The target is an ImmA/IrrE family metallo-endopeptidase from Brevundimonas diminuta, and the sequence shown may be only one domain of it. The binder is a 72-residue minibinder folded as a bundle of five short helices. Every structure and every binding effect described here comes from computation, and none has been tested in a lab.

Target sequence: MPMKPRKDSLTIIKDHWDQMPVPVEKIAAEIGLGPVYEAMPEGISGAIRRKPDGDYEIVVNSLQGVQRQRFTIAHEIGHYIYHRDLLGRGTGDTLAFRAEGTRYPNPHIGPREEREANAVAANMLMPTHHIKALKAEGVTDPSAMAKRLGVSTPAMRIKLGLPPYPDLFG

Starting binder sequence: MTKKEIKEALKELVKENAEIFETLPPDFNLAGVAYKLAKKKSSGKYKKLAKELKKLGNKAQMLVANVVSAVF

Backbone model:
């Protein structure tokens, strides 16, 4: 028997969503998804894998910066919530590829599922209520806002409806 | 290549490889991905694009990321 009842994942997220920055590592831990940190090849941010006991855990590339790691955790939570039936049962070693064509593709997780997981991650980490609160404090610069929310400046800029970088091409 | 020609070649490359670019976060090294994909192509256009991305160095990321965002 489990030591304690498991709250549903969405309730756990809602319980913490008012914190700034959103504590995605704590959320993952409360859902029961780790995370665990391992060194991985440069092009791989992380994965979700099946543990021997049949539950899942998030693996995060320990060599990447904290904003990327936080986004990866949120991304994998998205897969857990919305793509759980596609994650597989026997390998636990399927790594989502996002950089050069996957080395270890899950054949059932395609571009649509990746886009959906990215959208879940962005909305989890950059909720409208935090953006409004920061603007009310006078924090309107995207780089400053990104630091407060623990996300990358390009991700913040996209959330705000801006190109990821200023147009300084040249 | 002109700036216009570089942007058009990038748009084409990104659209041809939408399954890769659509899934990558904007802070990822998108310039590196674009360079490797362009270098694989036999086309003279993409060979020129790869050279231009290498010349741009660190600025390539700003250009490629903005093009990817504009396509999707």
């Amino acid at each position: 028997m489990p030591m304690k009842p498991r709250k549903d994942s969405l309730t756990i997220i809602k319980d913490h969503w008012d914190q700034m920055p959103v504590p995605v590592e704590k959320i993952a831990a409360e859902i029961g998804l780790g995370p665990v940190y391992e060194a991985m090849p440069e092009g791989i941010s992380g994965a979700i894998r099946r543990k021997p006991d049949g539950d899942y855990e998030i693996v995060v590339n320990s060599l990447q910066g904290v904003q990327r790691q936080r986004f990866t955790i949120a991304h994998e939570i998205g897969h857990y919530i919305y793509h759980r039936d596609l994650l597989g049962r026997g390998t636990g070693d399927t790594l989502a590829f996002r950089a050069e064509g996957t080395r270890y593709p899950n054949p059932h997780i395609g571009p649509r599922e990746e886009r959906e997981a990215n959208a879940v991650a962005a909305n989890m980490l950059m909720p409208t209520h935090h953006i409004k609160a920061l603007k009310a404090e006078g924090v309107t610069d995207p780089s400053a806002m990104a630091k407060r929310l623990g996300v990358s400046t390009p991700a913040m800029r996209i959330k705000l409806g801006l190109p990821p970088y200023p147009d300084l091409f040249g | 290549m002109t700036k216009k020609e570089i942007k058009e070649a990038l748009k084409e490359l990104v659209k041809e490889n939408a399954e890769i670019f659509e899934t990558l976060p904007p802070d990822f090294n998108l310039a590196g991905v674009a360079y490797k994909l362009a270098k694989k192509k036999s086309s003279g256009k993409y060979k020129k694009l790869a050279k231009e991305l290498k010349k741009l160095g660190n600025k390539a990321q700003m250009l490629v990321a903005n093009v990817v965002s504009a396509v999707f």

The starting design is predicted to sit on the target through three regions. Helix 2 brings Glu19, Glu22 and Thr23 to the target's Pro111, Glu114, Arg115 and Asn118, with a salt bridge between the binder's Glu22 and the target's Arg115. The loop that follows, from Leu24 to Phe28, covers the target's Arg68, Phe71, Arg98, Ala99, Pro154, Ala155 and Ile158. Helix 5 runs along the target's tail, where Gln61, Met62, Leu63, Ala65, Asn66 and Ser69 meet a stretch from Pro164 to Phe169. Helix 3 adds Lys36, which forms a salt bridge with the target's Glu100.

Each candidate below changes one or two binder residues in the working design, meaning the best one so far. A mutation is kept only if the candidate is predicted to beat that design.

The first candidate carries L24F, in the loop after helix 2. Summary for L24F: a setback, and a large one by prediction. In the working design, Leu24 nestles against the target's Arg98 and Ala99. With Phe24, the predicted complex is too uncertain to read any new contacts from. The larger aromatic side chain may simply be too big for this spot. Leu24 stays.

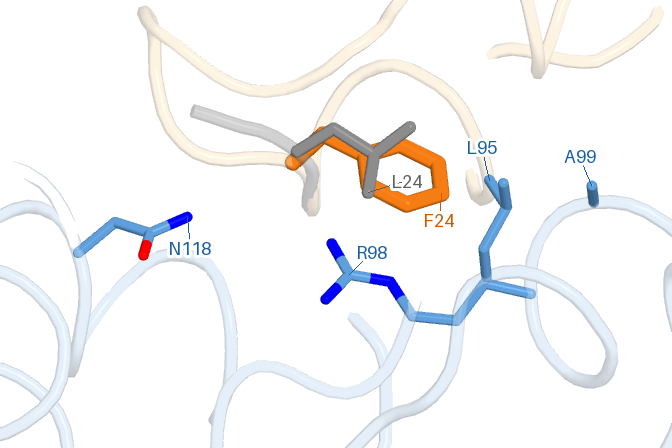
Close-up of L24F, with the old side chain in gray, the new one in orange and target residues including Arg98 and Ala99 in blue. The close-ups each come from a single predicted structure, whose polar contacts are dashed; the text follows the consensus of the predictions, so the two can differ.

Next is A65L, on helix 5. With A65L, the binder is predicted to bind the target much less tightly. Ala65 sits against the target's Pro164 and Tyr165, a close fit for a very small side chain. The leucine version has no reliably predicted placement, which would be consistent with extra bulk crowding the two surfaces. The working design keeps its alanine.

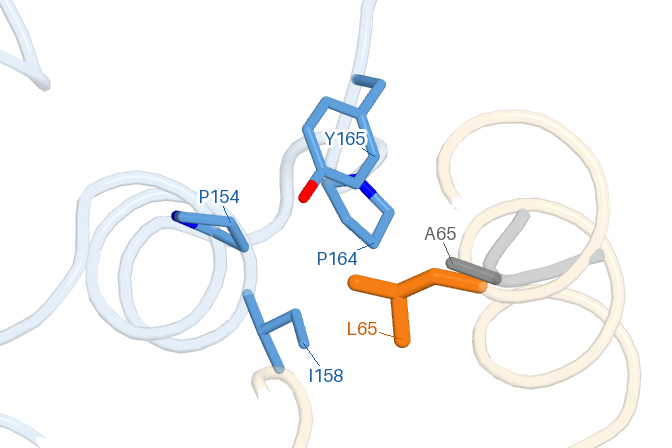
Close-up of A65L beside the target's Pro164 and Tyr165.

K36E/S69I pairs a charge reversal on helix 3 with a larger, greasier residue near the end of helix 5. What K36E/S69I does, basically, is reduce predicted binding, by a wide margin. Lys36 had a salt bridge with the target's Glu100, and Ser69 touched Pro164. Neither new contact can be read with confidence. A glutamate facing Glu100 would bring two negative charges together, a likely problem, but the pair doesn't show how much each mutation costs. Both are dropped.

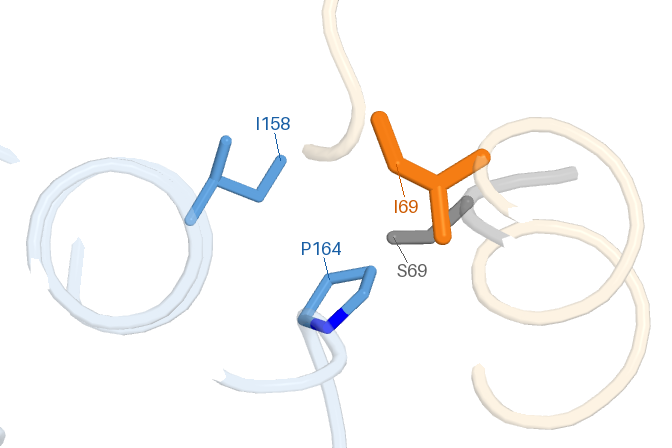
Close-up of S69I, from the K36E/S69I candidate, near the target's Ile158 and Pro164.

F28L/N66Q changes the loop and helix 5 together. If I had to sum up F28L/N66Q in a word, it'd be worse: the predicted loss is large. Phe28 rested on the target's Ala99, while the side chain of Asn66 hydrogen-bonded to the backbone of Tyr165. The prediction no longer settles on a dependable arrangement. Glutamine has the same amide group on a longer arm, so it may not reach Tyr165 in the same way, though this candidate alone can't separate the two changes. The working design is unchanged.

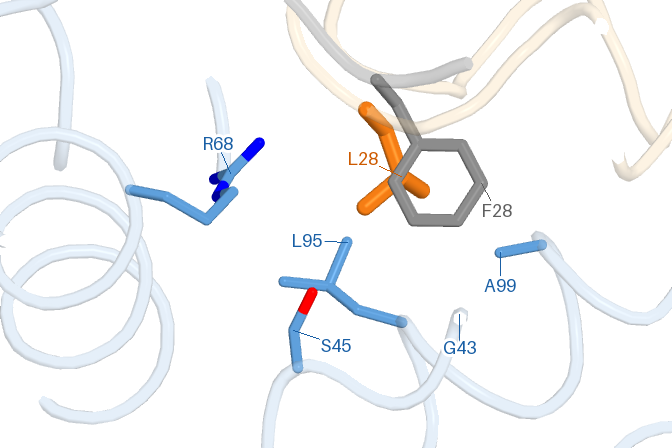
Close-up of F28L, from the F28L/N66Q candidate, with the target's Arg68 and Ala99 among the residues drawn.

E19N/L63M touches helix 2 and helix 5. Summary for E19N/L63M: a setback, again predicted to be large. Glu19 lay against the target's Pro111 and Leu63 against Phe169, but the new residues have no trustworthy predicted contacts. Both swaps are fairly modest in size, and the old contacts don't explain so big a drop. Nor can the blame be assigned to either one. Glu19 and Leu63 remain.

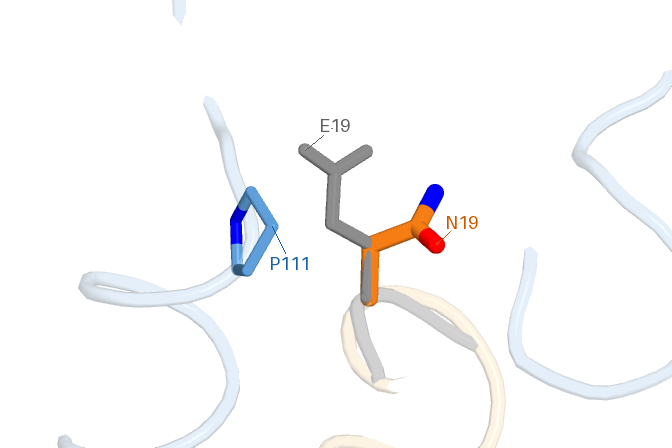
Close-up of E19N, from the E19N/L63M candidate, laid onto the earlier design's pose beside the target's Pro111.

K36Y returns to helix 3, this time on its own. With K36Y, the binder is expected to bind the target far less tightly. Tyrosine is bulky and carries no positive charge, so it can't replace the salt bridge from Lys36 to the target's Glu100. That lost charge pairing is a reasonable suspect, although the predicted pose is too unsure to show what Tyr36 does instead. Lys36 stays.

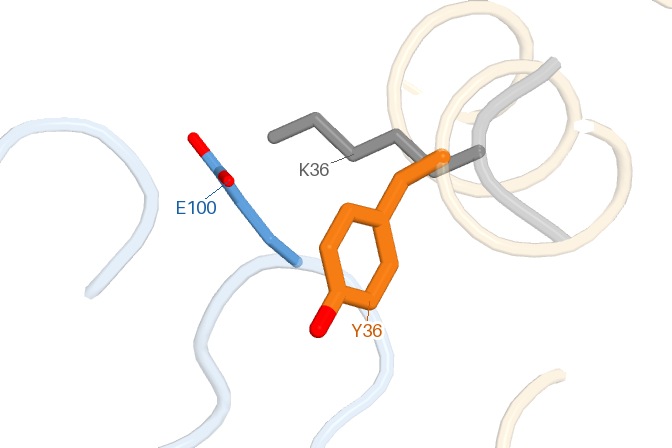
Close-up of K36Y facing the target's Glu100.

K36L/M62S makes another change at position 36 and trims a residue on helix 5. What K36L/M62S does, basically, is reduce binding, according to the prediction, this time by a plain rather than a large amount. Leu36 finds no lasting partner on the target. Ser62 still touches Tyr165 but loses the Leu168 contact that Met62 had. Ile6 and Lys7 of the binder newly reach the target's Phe169, without making up the difference. Losing a charge and a greasy side chain could both matter, and the shares are unknown. Neither mutation is kept.

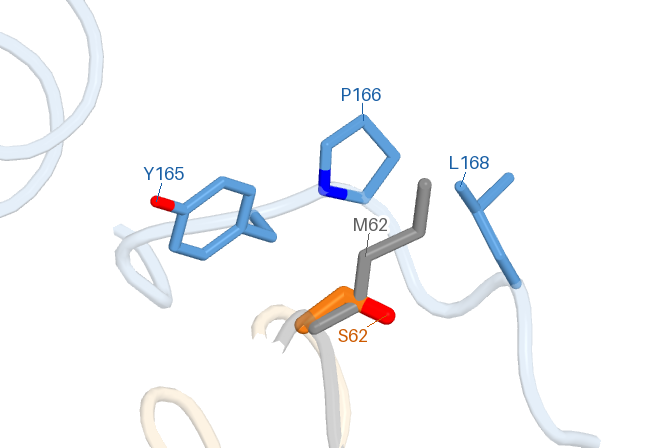
Close-up of M62S, from the K36L/M62S candidate, near the target's Tyr165 and Leu168.

Now F28L is tried alone. If I had to sum up F28L in a word, it'd be neutral, at least as predicted. Leu28 shifts from the target's Ala99 to Arg68. Around it, Pro26 swaps Ala155 for Pro164, and Val33 lets go of Ala99. One greasy residue seems to stand in for another here. The result also looks back to F28L/N66Q: since F28L costs little alone, N66Q is the likelier source of that loss. Without a gain, Phe28 is retained.

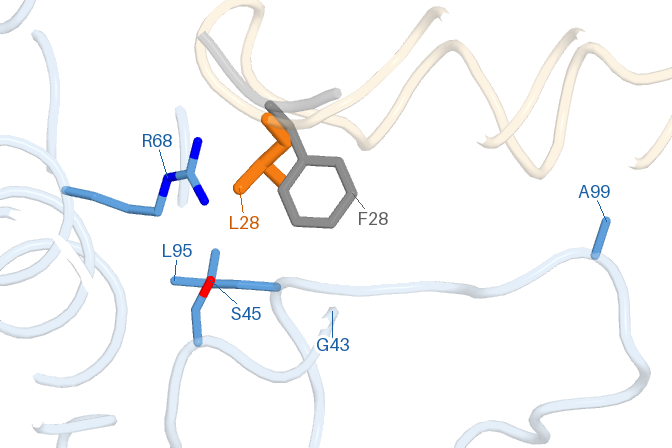
Close-up of F28L on its own, with the target's Arg68 and Ala99 among the residues drawn.

F28E/Q61P puts a negative charge in the loop and a proline in helix 5. Summary for F28E/Q61P: a setback, with a large predicted loss. Gln61 had packed against the target's Tyr165 and hydrogen-bonded to it; neither new residue has contacts that can be trusted. Proline tends to disrupt helices, so Q61P is a plausible culprit, but F28E was never tested apart from it. Both positions revert.

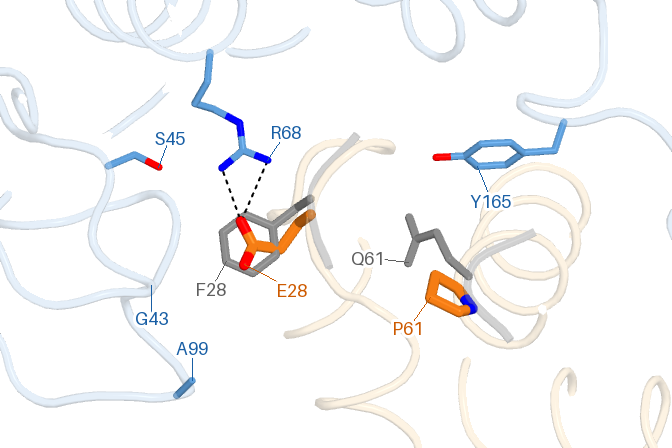
Close-up of F28E/Q61P, with the target's Arg68, Ala99 and Tyr165 among the residues drawn.

N66F places an aromatic ring on helix 5. With N66F, the binder is predicted to bind the target much less tightly. Phenylalanine has no polar group in its side chain, so it can't make the hydrogen bond that Asn66 makes to the backbone of the target's Tyr165. That loss, added bulk or both could be responsible, and no firm pose is available to decide. Asn66 stays.

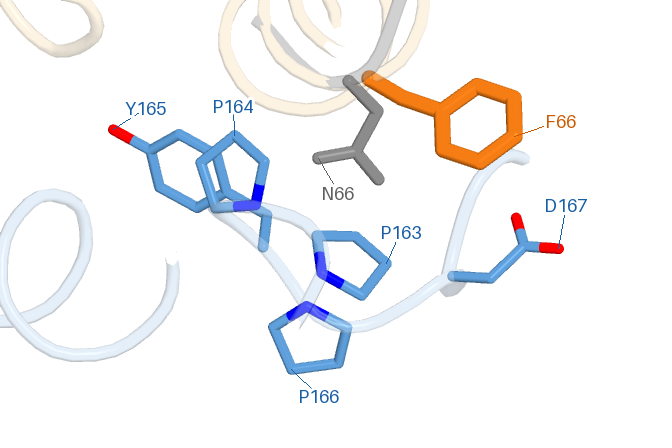
Close-up of N66F, laid onto the earlier design's pose, near the target's Pro164 and Tyr165.

K3I/F28N changes helix 1 and the loop. What K3I/F28N does, basically, is boost predicted binding, by a clear amount. Ile3 keeps Lys3's contact with the target's Phe169, and Asn28 trades Ala99 for a hydrogen bond to Arg68. Pro26 gains Pro164, while Asp27 loses its backbone hydrogen bond to Arg68 and Val33 loses Ala99. A greasy residue on Phe169 and a polar one near Arg68 both make chemical sense, but the credit can't be divided. Both mutations enter the working design.

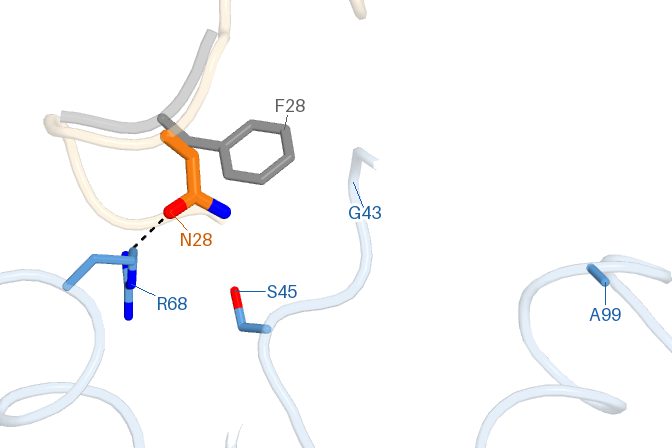
Close-up of F28N, from the K3I/F28N candidate, with the target's Arg68 and Ala99 among the residues drawn.

A65R revisits helix 5. If I had to sum up A65R in a word, it'd be worse, and the predicted drop is large. As with leucine at this position, the model offers no dependable placement. Arginine is long as well as charged, and what it shares with leucine is size, so crowding against the target's Pro164 and Tyr165 remains the simplest reading. Ala65 is kept.

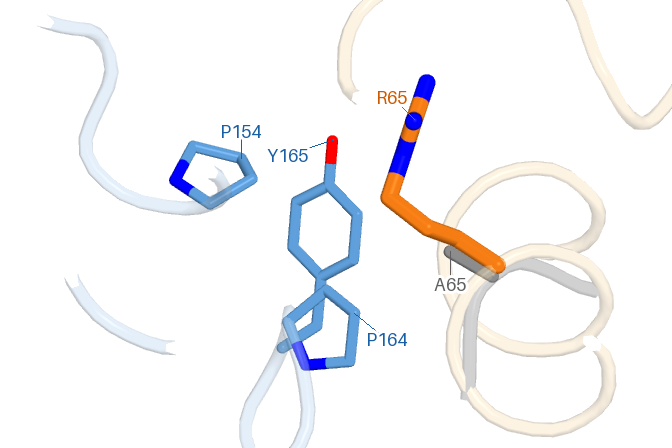
Close-up of A65R, with the target's Pro154, Pro164 and Tyr165 drawn.

E22D shortens an acidic side chain on helix 2. Summary for E22D: a neutral change, as far as the prediction goes. Asp22 still packs against the target's Arg115 and still forms the salt bridge. The negative charge is preserved, which probably explains why so little changes. With nothing gained, Glu22 remains.

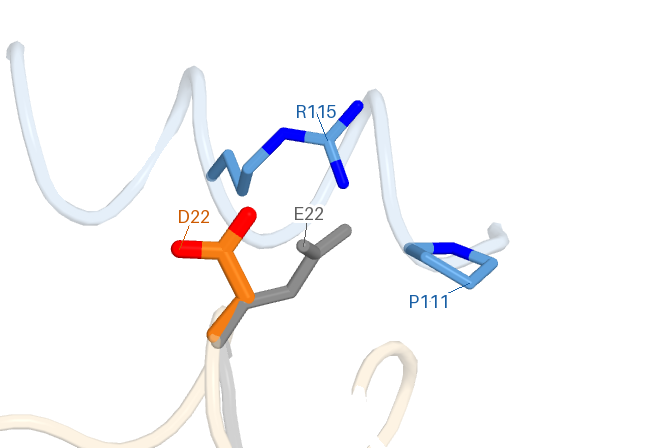
Close-up of E22D beside the target's Pro111 and Arg115.

P25H replaces a loop proline with histidine. With P25H, the binder is predicted to bind the target more tightly, by a clear margin. Pro25 touched the target's Arg68 and Phe71; His25 keeps Phe71 and adds Ala155. Elsewhere Pro26 loses Pro164, Asp27 loses Ser152, and Asn28 loses its hydrogen bond to Arg68. On contacts alone this looks no better than before, so the gain isn't really explained. P25H is carried forward.

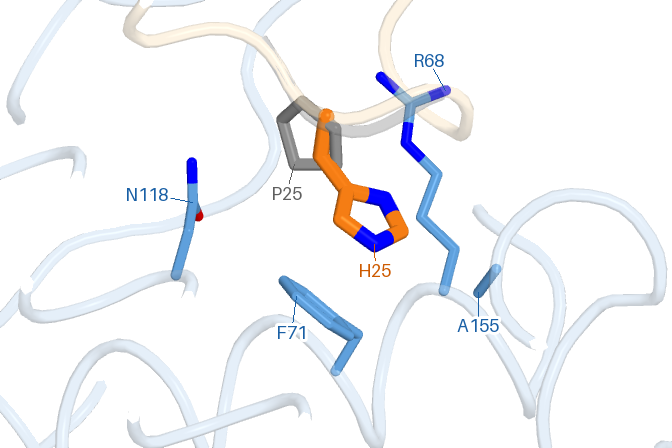
Close-up of P25H, with the target's Arg68, Phe71 and Ala155 among the residues drawn.

N28F puts phenylalanine back at position 28, now in the updated design. What N28F does, basically, is reduce predicted binding, and by a lot. Asn28 had only slight contact with the target's Ser45 and Arg68, whereas Phe28 packs against Gly43 and Arg68. More contact, yet a much poorer prediction: the listed contacts don't account for it. Asn28 stays.

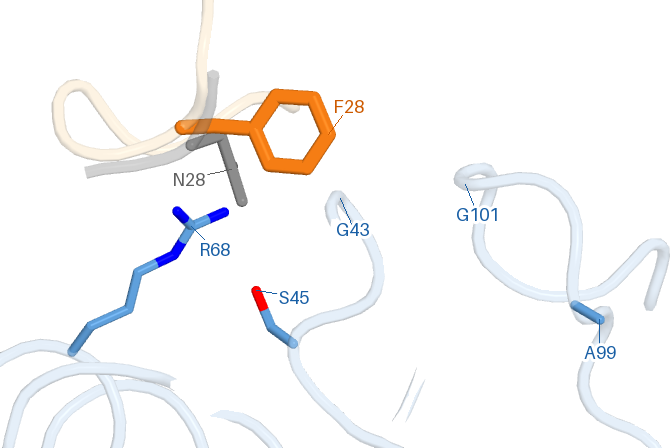
Close-up of N28F, with the target's Gly43, Ser45 and Arg68 among the residues drawn.

Q61K gives helix 5 a positive charge. If I had to sum up Q61K in a word, it'd be worse, by a plain predicted margin. Gln61 now makes only light contact with the target's Tyr165, and Lys61 actually packs against it more fully. The contacts therefore give no reason for the loss. Gln61 is retained.

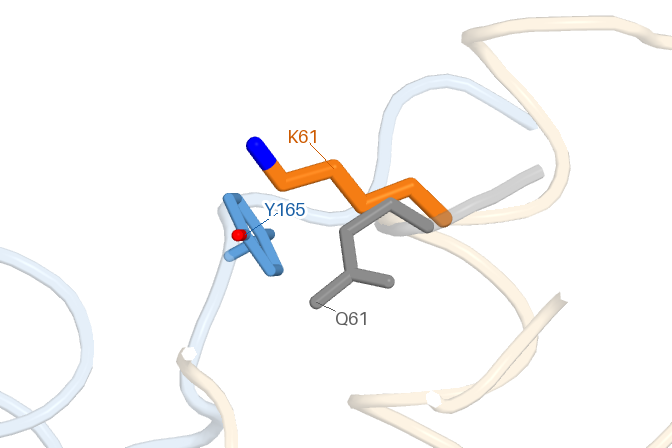
Close-up of Q61K beside the target's Tyr165.

N29I turns a polar loop residue greasy. Summary for N29I: a setback, predicted to be plain rather than large. Asn29 brushed the target's Glu42, and Ile29 has no lasting contact with the target. A greasy side chain has little to offer a charged neighbor, which may be part of the cost. Asn29 stays.

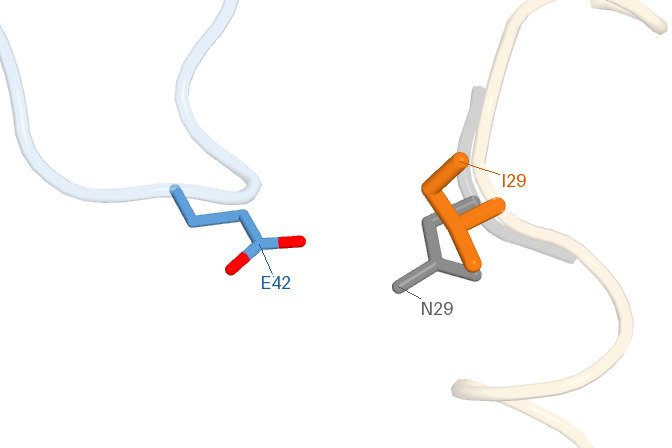
Close-up of N29I near the target's Glu42.

N28D swaps the amide at position 28 for an acid of nearly the same size. With N28D, the binder is predicted to bind the target more tightly, again by a clear amount. Asn28's light contact with the target's Ser45 and Arg68 gives way to a salt bridge between Asp28 and Arg68. Opposite charges pairing up is the likely benefit, and it comes despite Lys59 losing its contact with Phe169. N28D joins the working design.

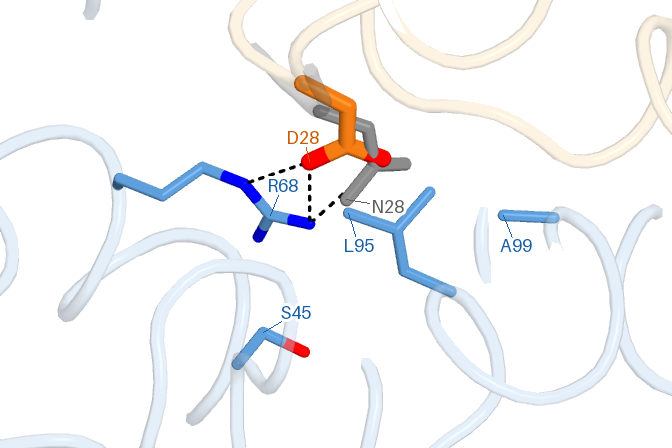
Close-up of N28D, with the target's Ser45 and Arg68 among the residues drawn.

That makes the overall best design the start plus K3I, P25H and F28D, the last reached by way of asparagine. It is predicted to bind far better than the starting design.

Final binder sequence: MTIKEIKEALKELVKENAEIFETLHPDDNLAGVAYKLAKKKSSGKYKKLAKELKKLGNKAQMLVANVVSAVF

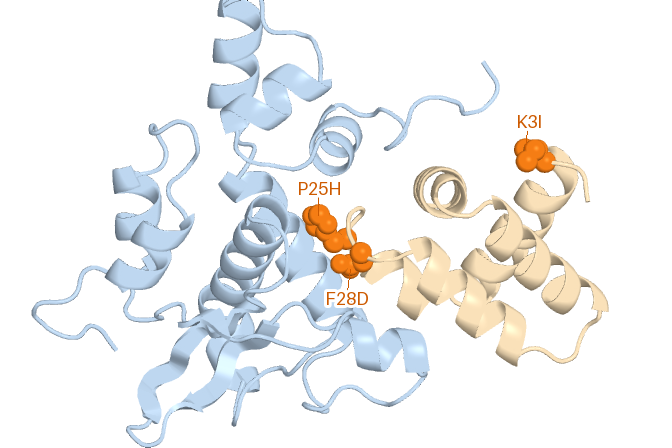
The whole final complex, with the target in pale blue, the binder in pale orange and the side chains that differ from the start as orange spheres.

What does this target want from a binder? On helix 5, the predictions favor a small alanine at position 65, against the target's Pro164 and Tyr165, and an asparagine at 66 to hydrogen-bond with Tyr165's backbone. Larger residues at 65 and an aromatic at 66 are best avoided, and even glutamine at 66 looks risky. Gln61 is preferred over lysine, for reasons the contacts don't reveal. Met62 reaches Tyr165 and Leu168, but its value was tested only alongside another change.

In the loop, Leu24 is favored over phenylalanine, and histidine over proline at 25. Position 28 favors an acid that can pair with the target's Arg68. Aspartate is the supported choice; glutamate was tried only together with a helix proline, so it remains unsettled. Asparagine beats isoleucine at 29. On helix 2, position 22 needs a negative charge for Arg115, and either acid seems to serve.

Lysine is favored at 36, where tyrosine alone was costly and glutamate and leucine fared badly in pairs. Its salt bridge to Glu100 isn't among the final design's contacts, though; there, Lys40 hydrogen-bonds to Glu100's backbone instead. Isoleucine at 3 suits the greasy Phe169, but its benefit was never separated from the change at 28. Overall, the predictions favor matching charges to the target's arginines, keeping helix 5 slim where it meets the tail, and not assuming that more contact means better binding.